Side-chain swaps in a minibinder against a Salinivibrio solute-binding protein

The target was a Salinivibrio protein annotated as containing a solute-binding protein family 3/N-terminal domain, and the starting binder was a helical miniprotein of 63 residues. All structures and binding effects described here were computed, and none was measured.

Target sequence: MRLMVQWGCALLLLLPMITHAQPIRLTSGEYPPFISQHLPNQGPLTEIIVLATEEANLDVSFGYFPWHESMALAQQGQWDGTVGWAFTEERALDFIYSDAIYTESAVFFYLRDKAFDWSKPEDLAGLAVGVGLGYIDVKTLSQLQKSGIDVKLQEFAKEEDKLHALLNNQIDLALGNKDVLQHIIKTTLSTEQARQLTHHPHPFRVTPLHVLFSRQIEQGYDHSRAFNKGLRRIKTDGRYQAVWNQFRRQKMSE

Starting binder sequence: DIVDILESILRFIARLQYRYGSRGSDEFLRFLFRLFRIVDRLYEFFDSIEDILRENGFDDFFR

This is the structural model for those sequences.
Amino acid sequence: MRLMVQWGCALLLLLPMITHAQPIRLTSGEYPPFISQHLPNQGPLTEIIVLATEEANLDVSFGYFPWHESMALAQQGQWDGTVGWAFTEERALDFIYSDAIYTESAVFFYLRDKAFDWSKPEDLAGLAVGVGLGYIDVKTLSQLQKSGIDVKLQEFAKEEDKLHALLNNQIDLALGNKDVLQHIIKTTLSTEQARQLTHHPHPFRVTPLHVLFSRQIEQGYDHSRAFNKGLRRIKTDGRYQAVWNQFRRQKMSE
Amino acid sequence: DIVDILESILRFIARLQYRYGSRGSDEFLRFLFRLFRIVDRLYEFFDSIEDILRENGFDDFFR
């Protein structure tokens, strides 16, 4: 009886040690064309995260939830982190930020046959700018209007309608995420319509996105450092760019 | 108040970590960030109790 209790206690002490070699558990969500359970490799951002963690000799697994739930689960330490968020001071109270996994570039699209050049906000005066409904860029452009720059705003619920408004000369500029608008142009517009469109190389807004590691997780700093090392490696050896090259070459069907 | 001051300090530290990265021994900072959340949740809890007591006519309890 004493010997069986001793072996039972020894077995119970060993069980926690077996579970310590678990993958990094990250919450995620639907964010096509960058992240989706319905895309090859679950999208290019997911693929980048997997490559970076593998290069760091770590495993990763993903849980897909509504984005607000994904954030809450990671904040509480029920998951090790969450993917694809911009920096805010409020979020940084609860999370350690990785290096950027993707940098959103909001650029001006315009008709190729129209002259457009810009380097400062004053160059937008007299122009009508289409912007996505509820985008941070609405606030920024509104502040420029209040400062005396005669820029006209038109908001669009759908990015596709913004591009059509540009093609129909209803707006002068379409402001949006470069990769999203290029994807829509390739997948929804005719070849002739696509040829009419170009974008200015100088971005209006540049917003880094990160993996966020929970401050409730003891290994959070170690996970972030290891991830950043792997991310730097895949950027240096060309694998990062290869993921994006493959994404841009594909006519994404959804 | 003290919670607001601690929050301001931690926002500043978090901004530095974001810009310059985290270095070495972050155990003390991890403790401070966790402590802040515990204290903040306690303040919200007591605010909720105060609201319930005031709504039920116990205003004198807070004098």

The site spanned two helical stretches of the target, one bearing E89, A92 and L93 and the other Y221 and R225, together with nearby strand and loop residues such as F87, Y97, H210 and R215. The binder's first helix lay along the more acidic side, with R11 and R15 paired with target E89 and Y18 reaching target H210. Its second helix set F33 against target L93 and R215, and D26 beside target R225. Each round applied one or two swaps to the running best, initially the starting design.

(1) R11K and R30H, when placed together in the starting design, favorably shifted predicted binding. In the first helix, K11 still lay against target E89 and L93, but its salt bridge moved from E89 to E90. In the second, H30 exchanged the arginine's contact with target E218 for contacts with I96 and R215, including a hydrogen bond to the latter. A largely neutral histidine may have suited the neighborhood of R215 better than another positive charge, although neither swap could be credited alone. Both were carried forward.

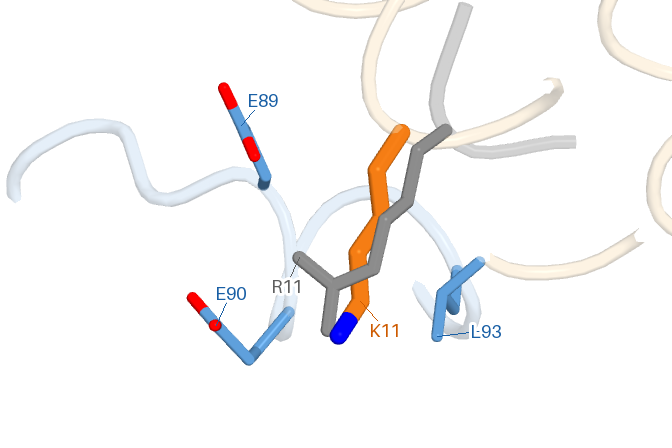
R11K beside target E89, E90 and L93, with the old side chain in gray, the new one in orange and the target's residues in blue. Dashes in these pictures mark polar contacts in a single prediction; the text counts only contacts that most of the models share.

(2) As a result of R15L and Y18F, predicted affinity decreased sharply. In the first helix, R15 had formed a salt bridge with target E89, while Y18 had rested against F87 and H210 and hydrogen bonded to the histidine. The variant could not be placed reliably on the target. Leucine lacks the charge and phenylalanine the hydroxyl, so the loss of either polar link might have been responsible. Neither swap was kept.

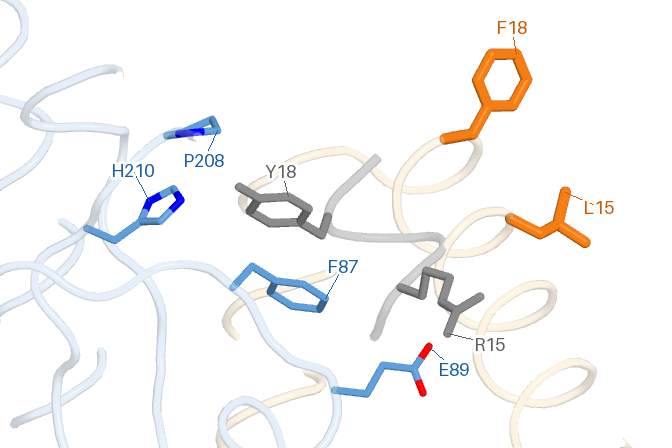
R15L and Y18F, with the variant laid onto the earlier design's pose, near target F87, E89, P208 and H210.

(3) For E7R with R23Q, the computed effect on binding was favorable. R23, in the loop between the first two helices, had paired with target D99 but also sat near the positive R232; Q23 made no lasting contact. R7, in the first helix, only grazed target L93, against which the glutamate had rested. Elsewhere, binder A14, Q17 and Y18 gained contacts with target A92, R215 and Y97, respectively, while H30 lost its hold on I96 and R215. Relief of repulsion near R232 and a better charge match to the acidic helix were both plausible causes. The pair entered the running best.

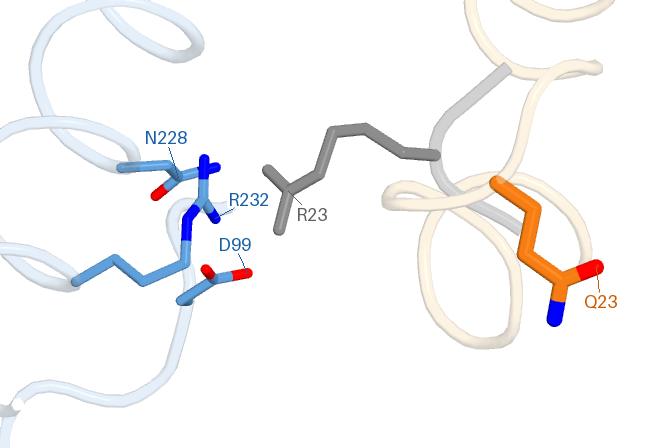
R23Q near target D99, N228 and R232.

(4) For the L29Q variant, the predicted strength of binding grew greatly. The leucine in the second helix had made no consistent contact, whereas glutamine lay against target R225, and the binder settled into a different pose. In its loop, G21 gained a backbone hydrogen bond to R225, and S22 bonded to target D99 through both backbone and side chain. Binder D26 and E27 lost contacts with target Y221. A slender, neutral, polar side chain apparently suited the edge of R225 and may have let the loop seat itself. L29Q was retained.

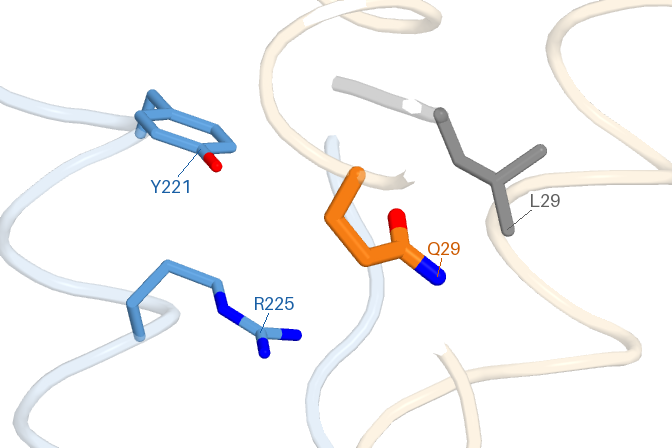
L29Q beside target Y221 and R225, with the old binder laid onto the new pose.

(5) The D26W variant's modelled grip on the target was far looser than before. D26, early in the second helix, had formed salt bridges with target R225 and K229, whereas tryptophan merely brushed R225. The contacts of binder G21 and Q29 with R225 also disappeared, as did the S22 backbone bond to target D99. The aspartate therefore seemed to secure this whole basic region in a way that a bulky, uncharged ring could not. The running best was unchanged.

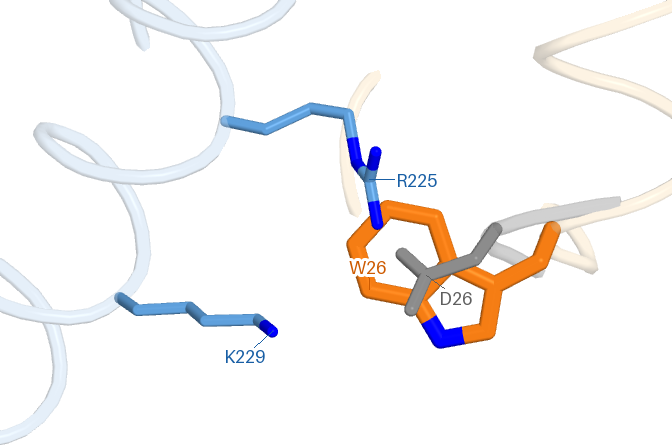
D26W next to target R225 and K229.

(6) Y18A, when placed in the running best, shifted predicted binding very unfavorably. The tyrosine had lain against target F87, Y97 and H210 and hydrogen bonded to H210; alanine reached only F87. Binder G21 and Q29 also let go of target R225, suggesting that the tyrosine helped to position more than its own helix. Because ring and hydroxyl were removed together, their contributions could not be separated. Y18 stayed.

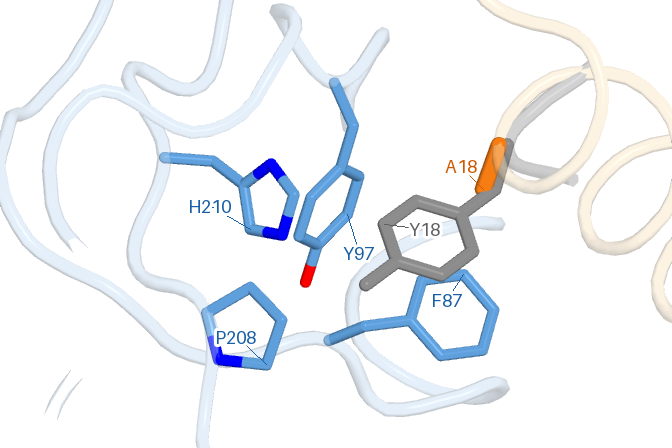
Y18A among target F87, Y97, P208 and H210.

(7) With A14S and F36T, expected affinity fell steeply. A14 in the first helix had rested on target A92, and F36 in the second on L93 and R215. The variant had no dependable bound arrangement. Both swaps put hydroxyl groups into largely nonpolar contacts, and threonine also removed much of the bulk at position 36, so this patch may have been left poorly covered. Both were discarded.

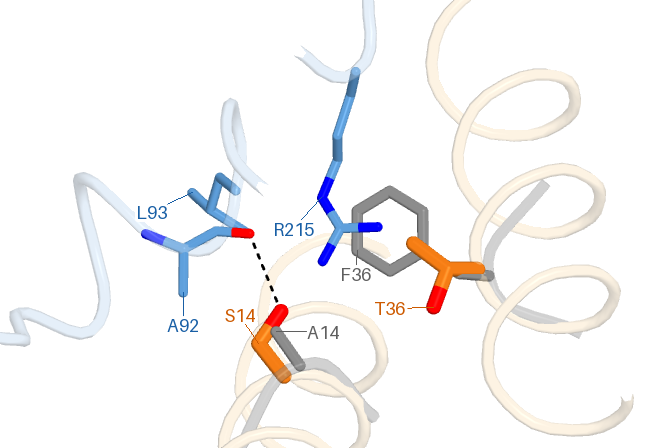
A14S and F36T facing target A92, L93 and R215.

(8) The predicted effect of D26Y with F36H was strongly unfavorable. The position of this variant on the target remained uncertain, so its contacts could not be read. Tyrosine removed the charge that had engaged target R225 and K229, as tryptophan had in round 5, while histidine offered target L93 a smaller, more polar ring. The change at position 26 might have sufficed, leaving the cost of F36H unknown. Neither was adopted.

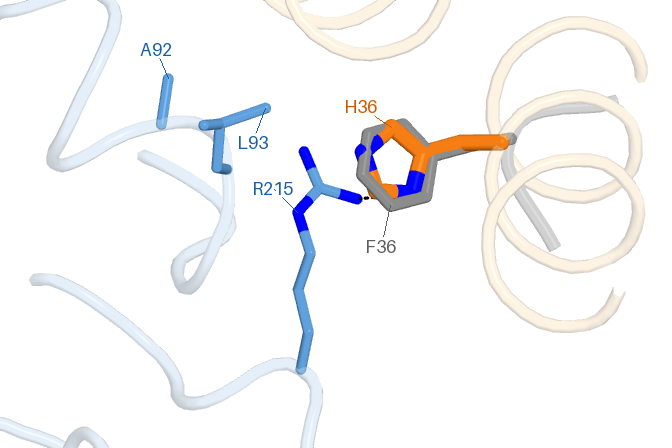
F36H near target A92, L93 and R215.

(9) For the variant carrying R15E and G21Y, computed binding strength shrank markedly. R15 had touched target F87 and formed a salt bridge with E89; glutamate instead brought two negative charges close together. In the binder's loop, Y21 preserved the backbone bond to target R225, but neighboring S22 lost both bonds to D99. Repulsion and a disturbed loop could each have contributed, and a new contact between binder Q29 and target Y221 did not make up the difference. The pair was set aside.

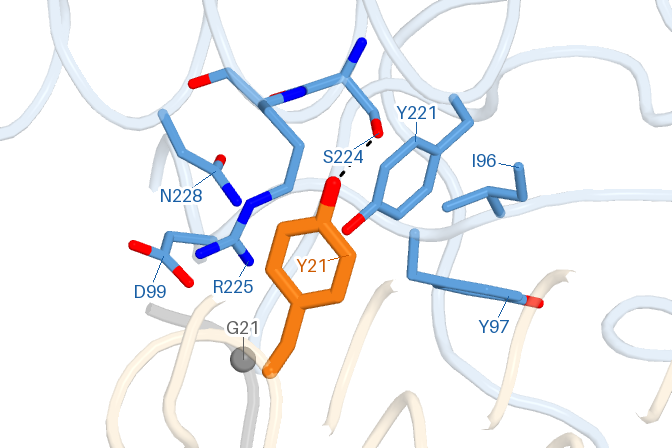
G21Y amid target I96, Y97, D99, Y221, S224, R225 and N228.

(10) With H30N and R63D, the binder's predicted grip was about as tight as before. In the current pose, H30 lay against target Y221 and bonded to it through the backbone. Asparagine kept that bond and added side-chain hydrogen bonds to Y221 and R225, but binder G21 and Q29 lost their contacts with R225, and S22 its backbone bond to target D99. These gains and losses may have cancelled. Position 63, at the binder's C-terminus, did not engage the target in either form. The running best stood.

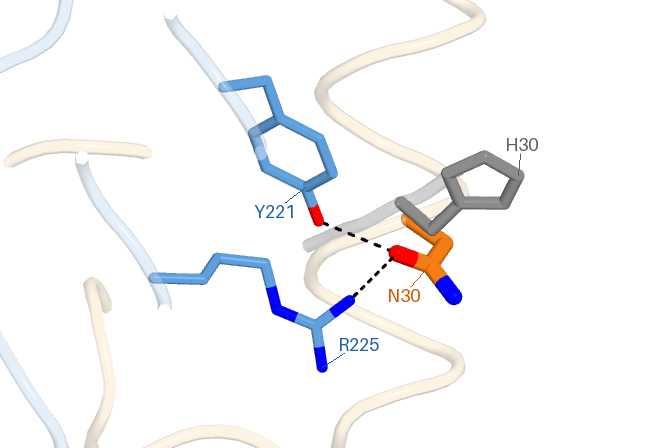
H30N beside target Y221 and R225.

(11) R15P and Q29E, introduced together, shifted modelled binding very unfavorably. Proline still touched target F87 but gave up the salt bridge with E89, and E29 lay against target Y221 instead of R225. Binder R19 took up a salt bridge with E89, yet K11 lost its contacts with E89 and E90, and Q17 its bond to target R215. Proline cannot donate a backbone hydrogen bond and may have distorted the first helix, though its effect was not isolated. Neither swap went forward.

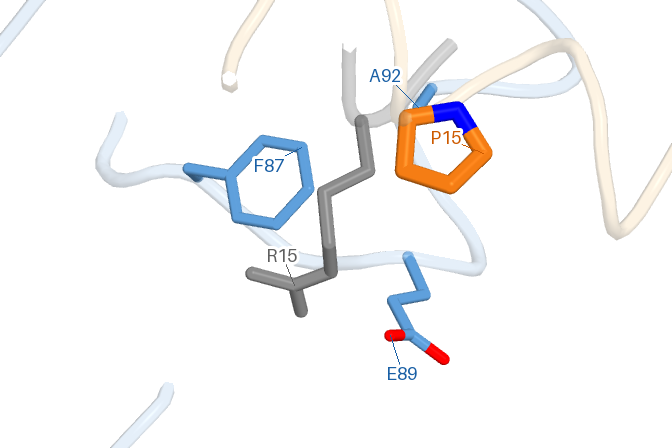
R15P near target F87, E89 and A92.

(12) As a result of L10V, predicted affinity dropped substantially. L10 in the first helix had made only slight contact with target L93, yet the valine variant could not be positioned with any certainty. The interface contacts did not explain so large an effect. One possibility was that leucine supported the binder's own fold, which the shorter, β-branched valine, a poorer helix former, would do less well. L10 was kept.

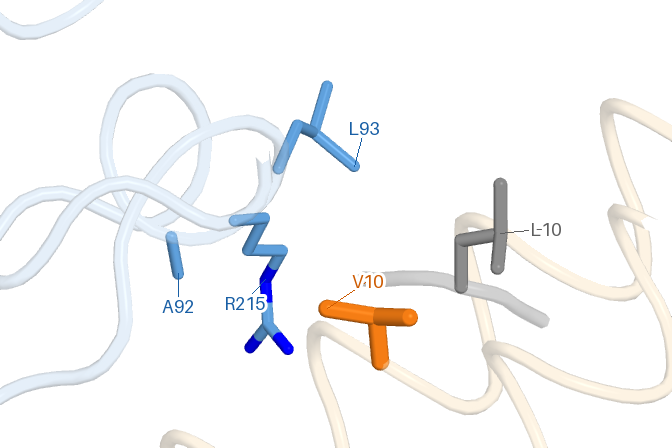
L10V near target A92, L93 and R215.

(13) For G21Y with Q29E, the computed effect on binding was unfavorable. Y21 lay against target S98 and D99, but the glycine's backbone bond to R225 was gone, as was the backbone bond from binder S22 to D99. E29 only skimmed target Y221 and R225, forming no salt bridge despite its complementary charge. As in round 9, tyrosine at position 21 accompanied a loss of bonding by S22, suggesting that the loop accommodated bulk poorly. The running best remained in place.

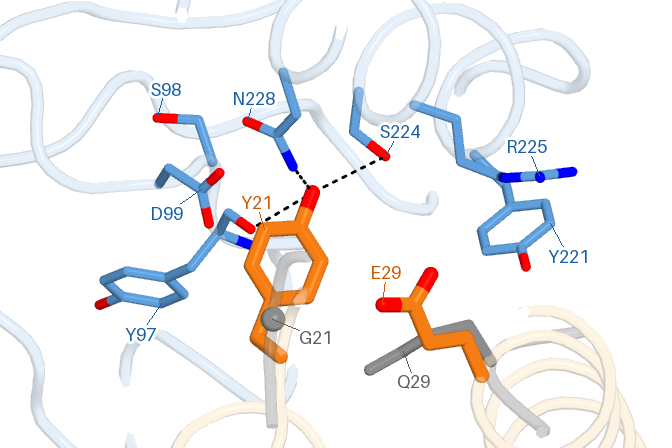
G21Y and Q29E among target Y97, S98, D99, Y221, S224, R225 and N228.

(14) For the variant with R7E and Y18F, the expected strength of binding shrank severely. In the running best, R7 had come to form a salt bridge with target E90 while resting on L93, and Y18 still bonded to target H210. No trustworthy placement emerged for the variant. Glutamate had been compatible with a bound pose in the starting design, whereas both variants containing Y18F lacked a reliable one. This pointed toward the tyrosine's hydroxyl, although Y18F was never tested alone. Both swaps were dropped.

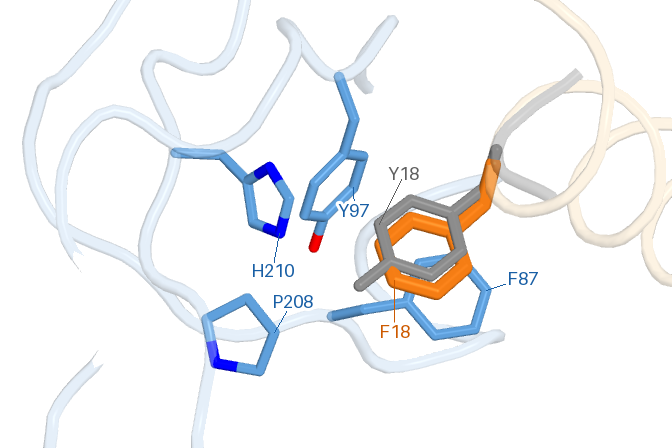
Y18F, with the variant laid onto the earlier design's pose, near target F87, Y97, P208 and H210.

(15) With L10K and Y18R, the predicted hold on the target was much looser than before. Again the binder's location was unresolved. Lysine put a charge where L10 had lightly touched the nonpolar target L93. Arginine could donate hydrogen bonds, but probably could not reproduce the fit of the Y18 ring against target F87, Y97 and H210. Single swaps at both positions had already been costly, so either might have been responsible, and neither was retained.

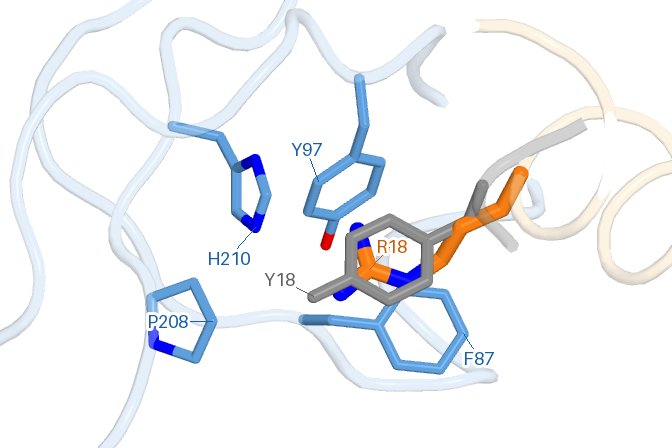
Y18R among target F87, Y97, P208 and H210.

(16) A14S and Q29F, when placed in the running best, unfavorably shifted predicted binding. S14 made only glancing contact with target F87, A92 and R215, where alanine had sat against A92, and F29 lost the glutamine's contact with R225 without finding a stable replacement. The binder moved, gaining contacts through D26 and F33 but losing the links from Q17, Y18 and G21 to target R215, Y97 and R225, respectively. Like the original leucine, phenylalanine seemed too nonpolar to engage R225, although serine may have shared the cost. The pair was not carried forward.

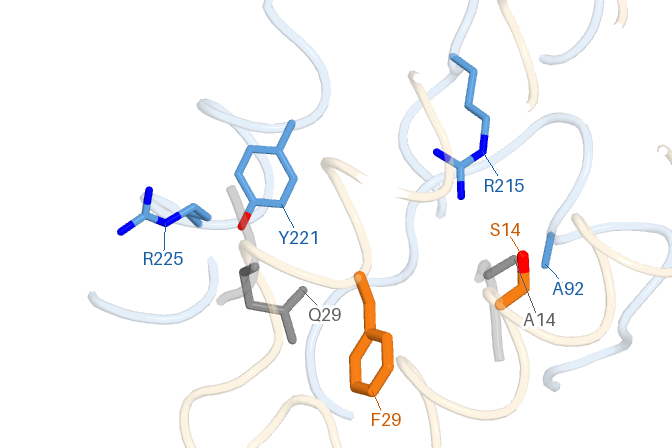
A14S and Q29F near target A92, R215, Y221 and R225.

(17) As a result of S22H and Q29W, computed affinity decreased. S22 had hydrogen bonded to target D99 and R232, whereas histidine scarcely reached D99. W29 lay against target Y221 in place of R225; binder H30 lost its backbone bond to Y221, and K11 its contact with target E89. Both larger side chains appeared to fit this polar region less well than the residues they replaced. Neither was kept.

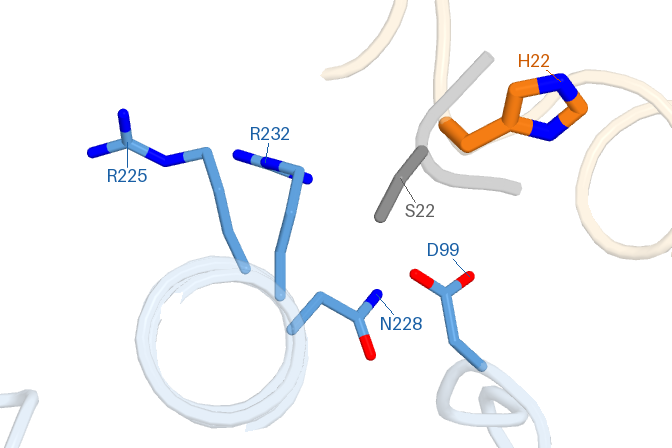
S22H near target D99, R225, N228 and R232.

The best design overall was that of round 4, which carried E7R, R11K, R23Q, L29Q and R30H. It was predicted to bind far better than the starting design, and its interface was modelled with confidence.

Final binder sequence: DIVDILRSILKFIARLQYRYGSQGSDEFQHFLFRLFRIVDRLYEFFDSIEDILRENGFDDFFR

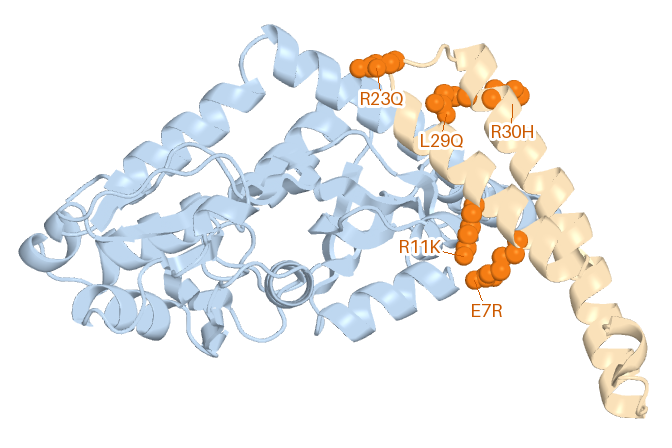
The whole final complex, with the target in pale blue, the binder in pale orange and the side chains that differ from the start as orange spheres.

Taken together, the predictions favored a binder that matched charge on both sides of the site. Positive side chains at binder positions 7, 11 and 15 met target E89 and E90, and aspartate at 26 met target R225 and K229. Tyrosine at 18 supplied a ring for target F87 and Y97 and a hydrogen bond to H210, while Q17 bonded to target R215. Nonpolar binder residues covered the middle, with A14 on target A92, F36 on L93 and F33 on I96 and Y221; leucine was preferred at 10 despite its slight contact.

Around target D99, R225 and R232, the predictions favored small loop residues, G21 and S22, with a neutral residue at 23 and glutamine at 29. Position 30 appeared to accept either histidine or asparagine. The clearest changes to avoid, each tested alone, were truncating Y18, replacing D26 with a bulky uncharged ring and shortening L10 to valine. Paired swaps also argued, less directly, against removing the charge at 15, adding polarity at 14 or 36, enlarging the loop residues, and placing acidic or aromatic side chains at 29.